The target was a DUF985 domain-containing protein.

Target sequence: MQTADEFIQLLELEQHIEGGYYRSSYSSQSNFDQTRSLWSSIYFLLRTGEVSHFHRLTADEMWYFHAGESLTIYMISEQGELTTAQLGLNIAAGERPQFLVPKGCIFGSAMNQPGFSLVGCMVSPGFTFNDFELFNQETLMAMYPQHEDIIRRLSRNEG

Starting minibinder sequence: HHGHRSGREEREYRRARRRVLRLLRRIMEVARRGPSEGNHREIMALMKELRRTLLDNPDLTEDKEVQQLRKEAAEVMNRYEQQRLEALLHPQ

The two are predicted to dock like this:
């Protein structure tokens, strides 16, 4: 049975600025525009104690569970509402093997139990740095103070 | 019926609402000028007051104008923070 370290080594995952480990897997050979493909995908891996920090995209992002323990996706909508989704294989417990994060949500993720989670993430249109917005903790605290606890978990001080 | 605020409570709500809207507009105004030590210090003070006012008045989060301005202010602040980070990492 493969470990988190084996996945990181064999898939050549590298640390991501949002947190966790990633590597680009596939990208459409067709383009959406001059700077973006029609879609692109990555492997993404979180371990115990690691988080995907709150960020936002201008593209929808599909999440696909691959291996390990389930994880929780936390989403703050444009109206400021906090919702969650569990990504995993225990359907009877309400986990889903895939989940769509709508564009415009501020979202992140975290492990609820010891272990790791390996997932695929696909965005359409394809990812560019201009599409990625990482949020500062002070800004989120000021705008969404009712969600202080999760903001402290999933954002960096001084960004 | 769920609008059973007393006259005093209604005046307090409207005062807090005006304060939140003014704070959001001022944050955006200062942030649009771009990063500087003075602008950053003012924004941090405004954000501290905004946080306190929203925590003291949780019903304001359901106000549509507050929601719209908060969304806009978050977008402006994200651009401001990106500019500030770029200036710190790639000084000219």
């Amino acid at each position: 049975m493969q470990t988190a370290d084996e996945f990181i080594q064999l898939l050549e995952l590298e640390q991501h600025i949002e947190g966790g480990y990633y590597r680009s897997s596939y990208s459409s050979q067709s383009n959406f525009d001059q700077t973006r493909s029609l879609w692109s995908s990555i492997y993404f891996l979180l371990r115990t104690g690691e988080v995907s920090h709150f960020h936002r995209l201008t593209a929808d992002e599909m999440w696909y569970f691959h291996a390990g323990e389930s994880l929780t996706i936390y989403m703050i909508s444009e109206q400021g509402e906090l919702t969650t989704a569990q990504l995993g294989l225990n359907i009877a417990a309400g986990e889903r093997p895939q989940f769509l994060v709508p564009k415009g949500c501020i979202f992140g993720s975290a492990m609820n139990q010891p272990g790791f989670s390996l997932v695929g993430c696909m965005v359409s249109p394809g990812f560019t740095f201009n599409d990625f917005e990482l949020f500062n903790q002070e800004t989120l605290m000021a705008m969404y103070p009712q969600h202080e606890d999760i903001i402290r978990r999933l954002s960096r001080n001084e960004g | 019926h769920h609008g059973h605020r007393s006259g005093r409570e209604e005046r307090e709500y409207r005062r807090a609402r005006r304060r939140v809207l003014r704070l959001l507009r001022r944050i955006m105004e200062v942030a649009r000028r771009g990063p500087s030590e003075g602008n950053h210090r003012e924004i941090m003070a405004l954000m501290k007051e905004l946080r306190r006012t929203l925590l003291d008045n949780p019903d304001l989060t359901e106000d549509k104008e507050v929601q719209q301005l908060r969304k806009e202010a978050a977008e402006v602040m994200n651009r401001y923070e990106q500019q500030r980070l770029e200036a710190l990492l790639h000084p000219q």

All structures and effects on binding described here were computed, and none was tested by experiment.

The first step, K71->L, replaced a lysine in binder helix 4 that lay against target E78. Binding was predicted to be impaired, so the starting design remained the running best. The variant could not be placed reliably on the target, but a positive, flexible side chain probably suited the acidic neighbor better than leucine did.

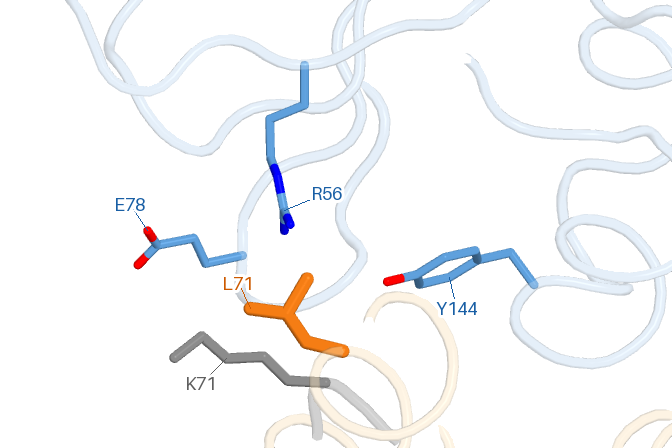
K71->L near target R56, E78 and Y144, with the old side chain in gray, the new one in orange and target residues in blue. Dashes in these pictures mark polar contacts in a single prediction; the discussion ignores those that don't recur across predictions.

R70->M changed the adjacent binder arginine, which hydrogen-bonded to the backbone of target Q79 and M143 and packed against M143 and Y144. The result was a large predicted loss. No dependable model of the complex emerged. Methionine has no side-chain donor to offer backbone carbonyls, which suggested that those hydrogen bonds mattered.

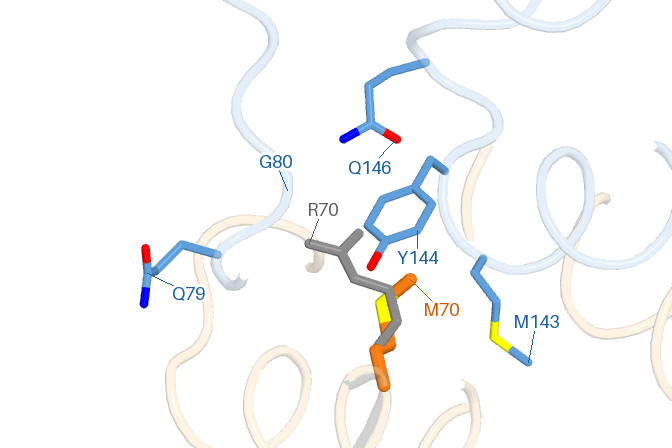
R70->M, overlaid on the earlier design's pose, with target Q79, M143 and Y144.

Further along helix 4, A74->V replaced an alanine that only grazed target M143 and Y144. This was predicted to improve binding greatly, and the variant became the running best. V74 packed against target F135, M143 and Y144, while L24 in binder helix 1 gained contact with M143. The added methyl groups apparently filled a hydrophobic space that alanine had left open.

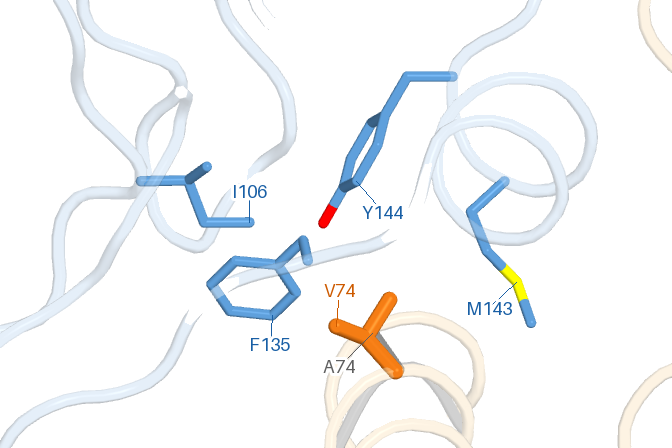
A74->V among target I106, F135, M143 and Y144.

In binder helix 2, M47->W exchanged a methionine that lay across target E138, T139 and A142. Predicted binding was sharply reduced, and M47 stayed. The variant's position on the target was uncertain, but a broad, rigid indole may have been unable to follow the target's helical surface as methionine had.

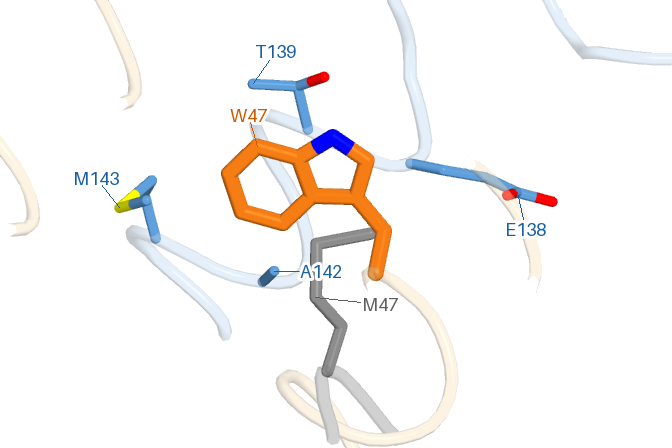
M47->W beside target E138, T139, A142 and M143.

The next step, V74->W, returned to the binder valine nestled against target F135, M143 and Y144. It was predicted to be severely damaging, so valine was retained. Modeling gave no trustworthy arrangement of the two proteins. Taken together, alanine, valine and tryptophan suggested a pocket of limited size, underfilled by the first and overfilled by the last.

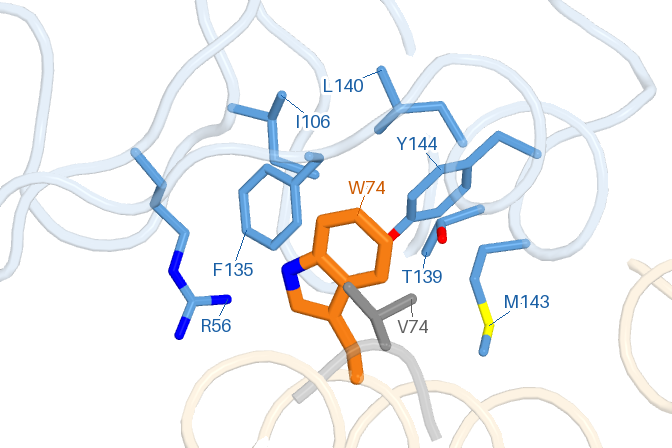
V74->W with target I106, F135, M143 and Y144 among its neighbors.

R51->K altered an arginine in binder helix 2 that touched target M141 and P145, formed a salt bridge with E148 and sat near the similarly charged R152. Predicted binding was essentially unchanged, and the running best kept arginine. Lysine preserved the salt bridge, the P145 contact and the proximity to R152. The M141 contact disappeared, as did a salt bridge from binder R84 to target E158, so neither seemed essential.

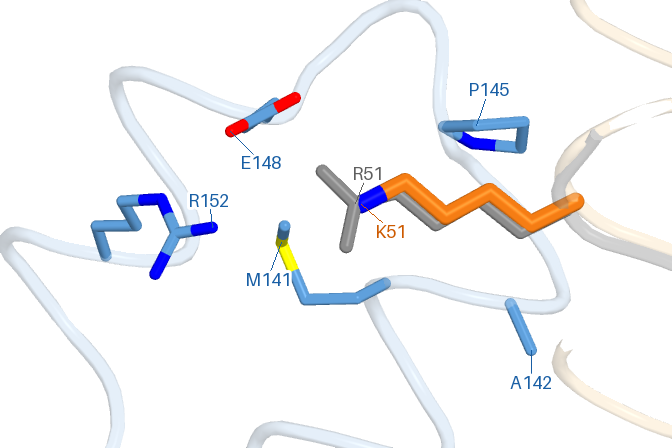
R51->K with target M141, P145, E148 and R152.

With M47->I, a branched side chain replaced the helix 2 methionine that rested on target E138, T139 and A142. A large predicted loss followed, and the substitution was dropped. Isoleucine reached only A142. Since both residues are hydrophobic, the likely shortcoming was shape, as isoleucine is shorter and branches next to the backbone. Binder E81 also no longer lay near the like charge of target E158, but any relief evidently did not compensate.

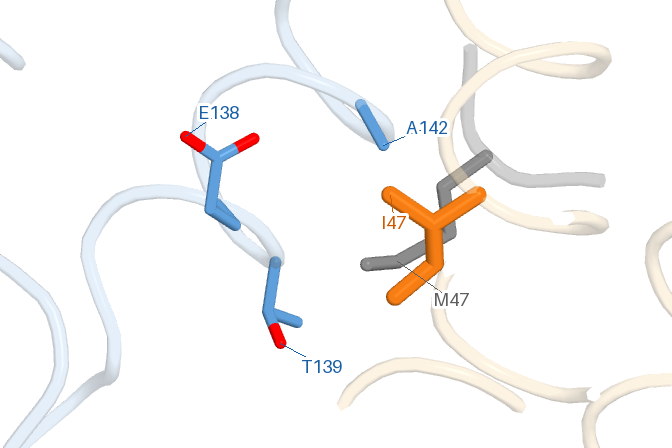
M47->I next to target E138, T139 and A142.

R51->M put a neutral side chain in place of the binder arginine that contacted target M141 and P145 and paired with E148, near R152. Binding was predicted to be strongly impaired, leaving the running best as it was. Methionine still packed against M141 and P145 but could form no salt bridge. Because lysine had been tolerated, pairing with E148 appeared to be the important feature, outweighing any repulsion from R152.

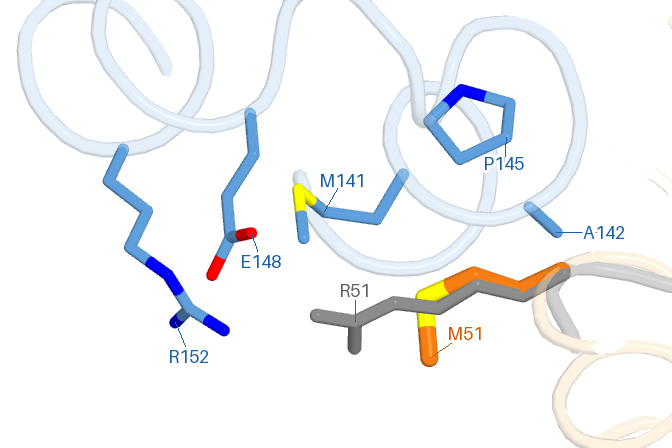
R51->M alongside target M141, P145, E148 and R152.

One position earlier in helix 2, L50->K replaced a leucine seated against target A142 and M143. Predicted binding fell steeply, and leucine was kept. The complex was too uncertain for new contacts to be assigned. A plausible cause was the cost of taking a charged group out of water and pressing it against nonpolar side chains.

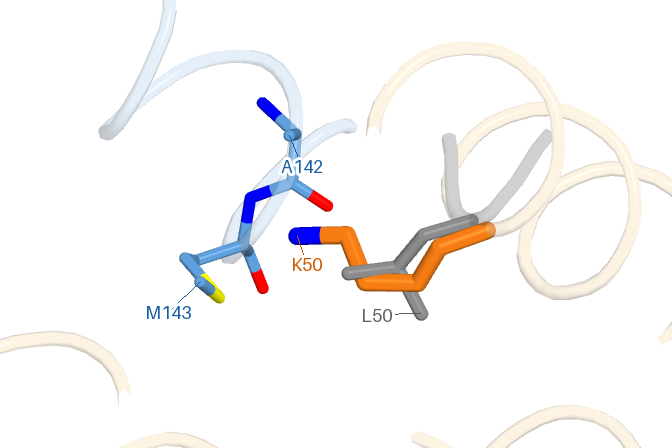
L50->K, superimposed on the earlier design's pose, with target A142 and M143.

M44->H changed another helix 2 residue, a methionine that only brushed target E138 in the running best. The substitution was predicted to be tolerated, with no clear gain, and was not carried forward. Histidine packed against E138 and hydrogen-bonded to it. These contacts did not explain the neutral outcome, although an exposed hydrogen bond may merely replace one with water.

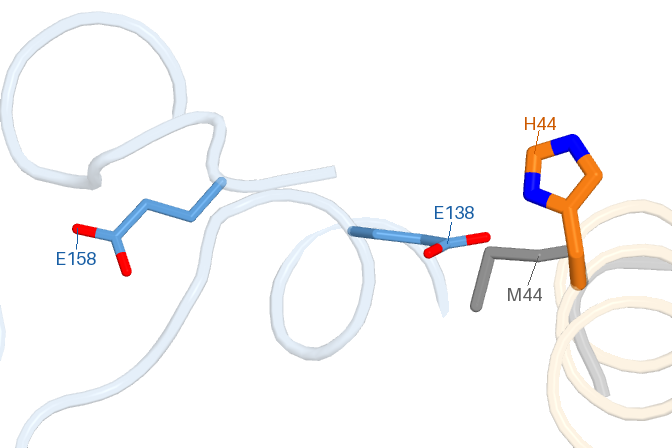
M44->H with target E138 and E158.

In the step R70->W, an aromatic residue replaced the helix 4 arginine that bonded to the backbone of target Q79 and M143 and leaned on M143 and Y144. This was predicted to be highly damaging, and R70 remained. No reliable bound structure was obtained. With methionine also disfavored, hydrophobic bulk seemed a poor substitute for arginine's reach and hydrogen-bonding guanidinium group.

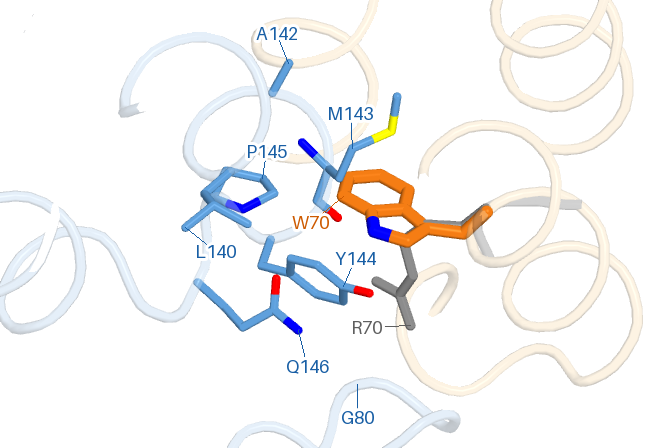
R70->W, overlaid on the earlier design's pose, near target G80, M143, Y144 and Q146.

T61->N, in binder helix 3, replaced a threonine that made only glancing contact with target Q79 and Q146. It brought a predicted gain and joined V74 in the running best. N61 packed against Q146 and formed a hydrogen bond with it. The asparagine amide, reaching farther than threonine's hydroxyl, probably closed the gap to this loop residue.

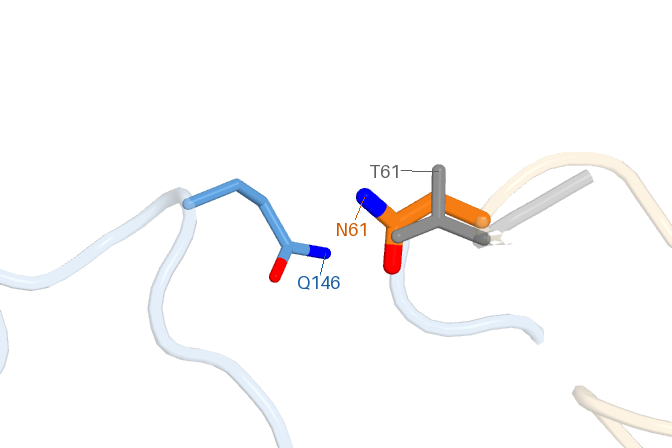
T61->N beside target Q146.

Back in helix 4, E81->N removed a negative charge that sat close to target E158, itself negative. Predicted binding stayed about the same, and the running best kept E81. Asparagine touched target N136 and hydrogen-bonded to T139. Trading a possible repulsion for a hydrogen bond looked favorable, so the contacts alone did not account for the result.

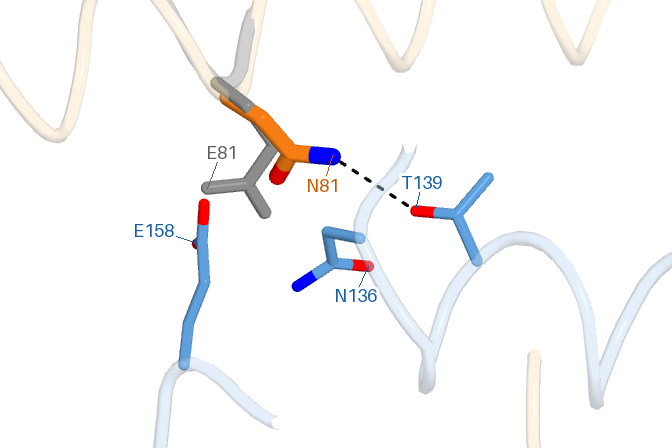
E81->N with target N136, T139 and E158.

G7->S changed a glycine in binder helix 1 that had no consistent contact with the target. The substitution was predicted to be tolerated but offered no advantage, and it was not adopted. Serine made no lasting contact either, and the position was presumably too far from the interface for so small a change to matter.

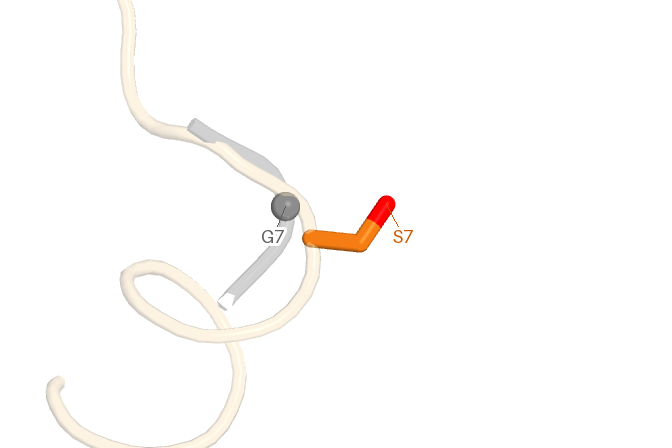
G7->S, with no target residue near enough to be drawn.

M47->I was then tried again, now in the design carrying N61, where the binder methionine still spanned target E138, T139 and A142. Once more predicted binding was greatly reduced, and methionine stayed. Isoleucine again contacted A142 alone, supporting the inference that this position needed a long, flexible side chain.

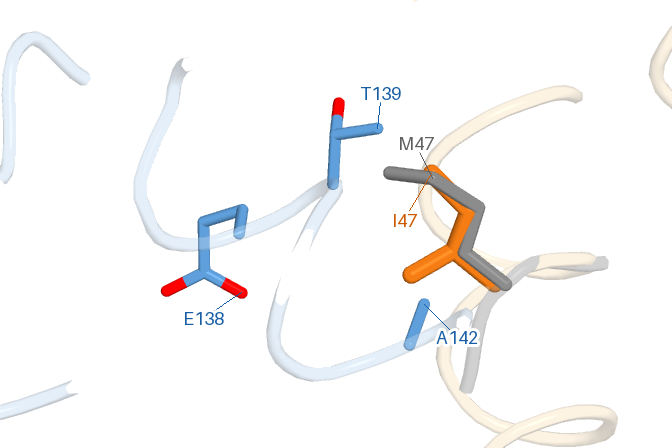
M47->I shown with target E138, T139 and A142.

E75->D shortened an acidic side chain in binder helix 4 that had scarcely met target R56. This was predicted to be advantageous, and the variant became the running best. D75 formed a salt bridge with R56. As the charge was the same, the benefit probably came from geometry, with the shorter, less mobile side chain holding its carboxylate where the arginine could engage it.

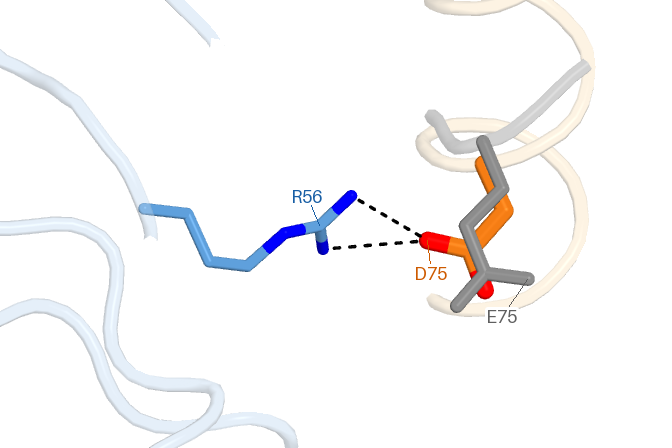
E75->D beside target R56.

The best design overall combined A74->V, T61->N and E75->D, and its predicted binding was much improved over the start, with a confidently modeled interface.

Final minibinder sequence: HHGHRSGREEREYRRARRRVLRLLRRIMEVARRGPSEGNHREIMALMKELRRTLLDNPDLNEDKEVQQLRKEAVDVMNRYEQQRLEALLHPQ

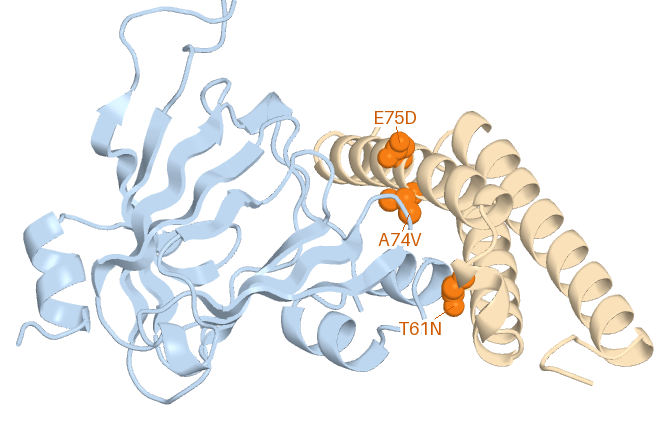
The whole final complex, with the target in pale blue, the binder in pale orange and the side chains that differ from the start as orange spheres.

The predictions favored a binder that fitted nonpolar side chains closely to the target surface formed by F135, A142, M143, Y144 and P145. Binder position 74 did best with valine, compared with alanine or tryptophan. Position 47 called for a long, flexible methionine reaching target E138 and T139, and position 50 favored hydrophobic leucine over lysine. Binder L24, L54, L55, A73 and M77 added packing in the model, although none was varied.

Around this patch, the predictions favored well-placed polar groups on the binder: arginine at 70 for the target backbone at Q79 and M143, arginine or lysine at 51 for target E148, lysine at 71 beside target E78, asparagine at 61 for target Q146, and aspartate at 75 for target R56. The substitutions tried at binder positions 7, 44 and 81 made little predicted difference, even where they added a hydrogen bond. The changes predicted to be worth avoiding were tryptophan at 47 or 74, isoleucine at 47, a positive charge at 50, and hydrophobic replacements for the basic residues at 51, 70 and 71.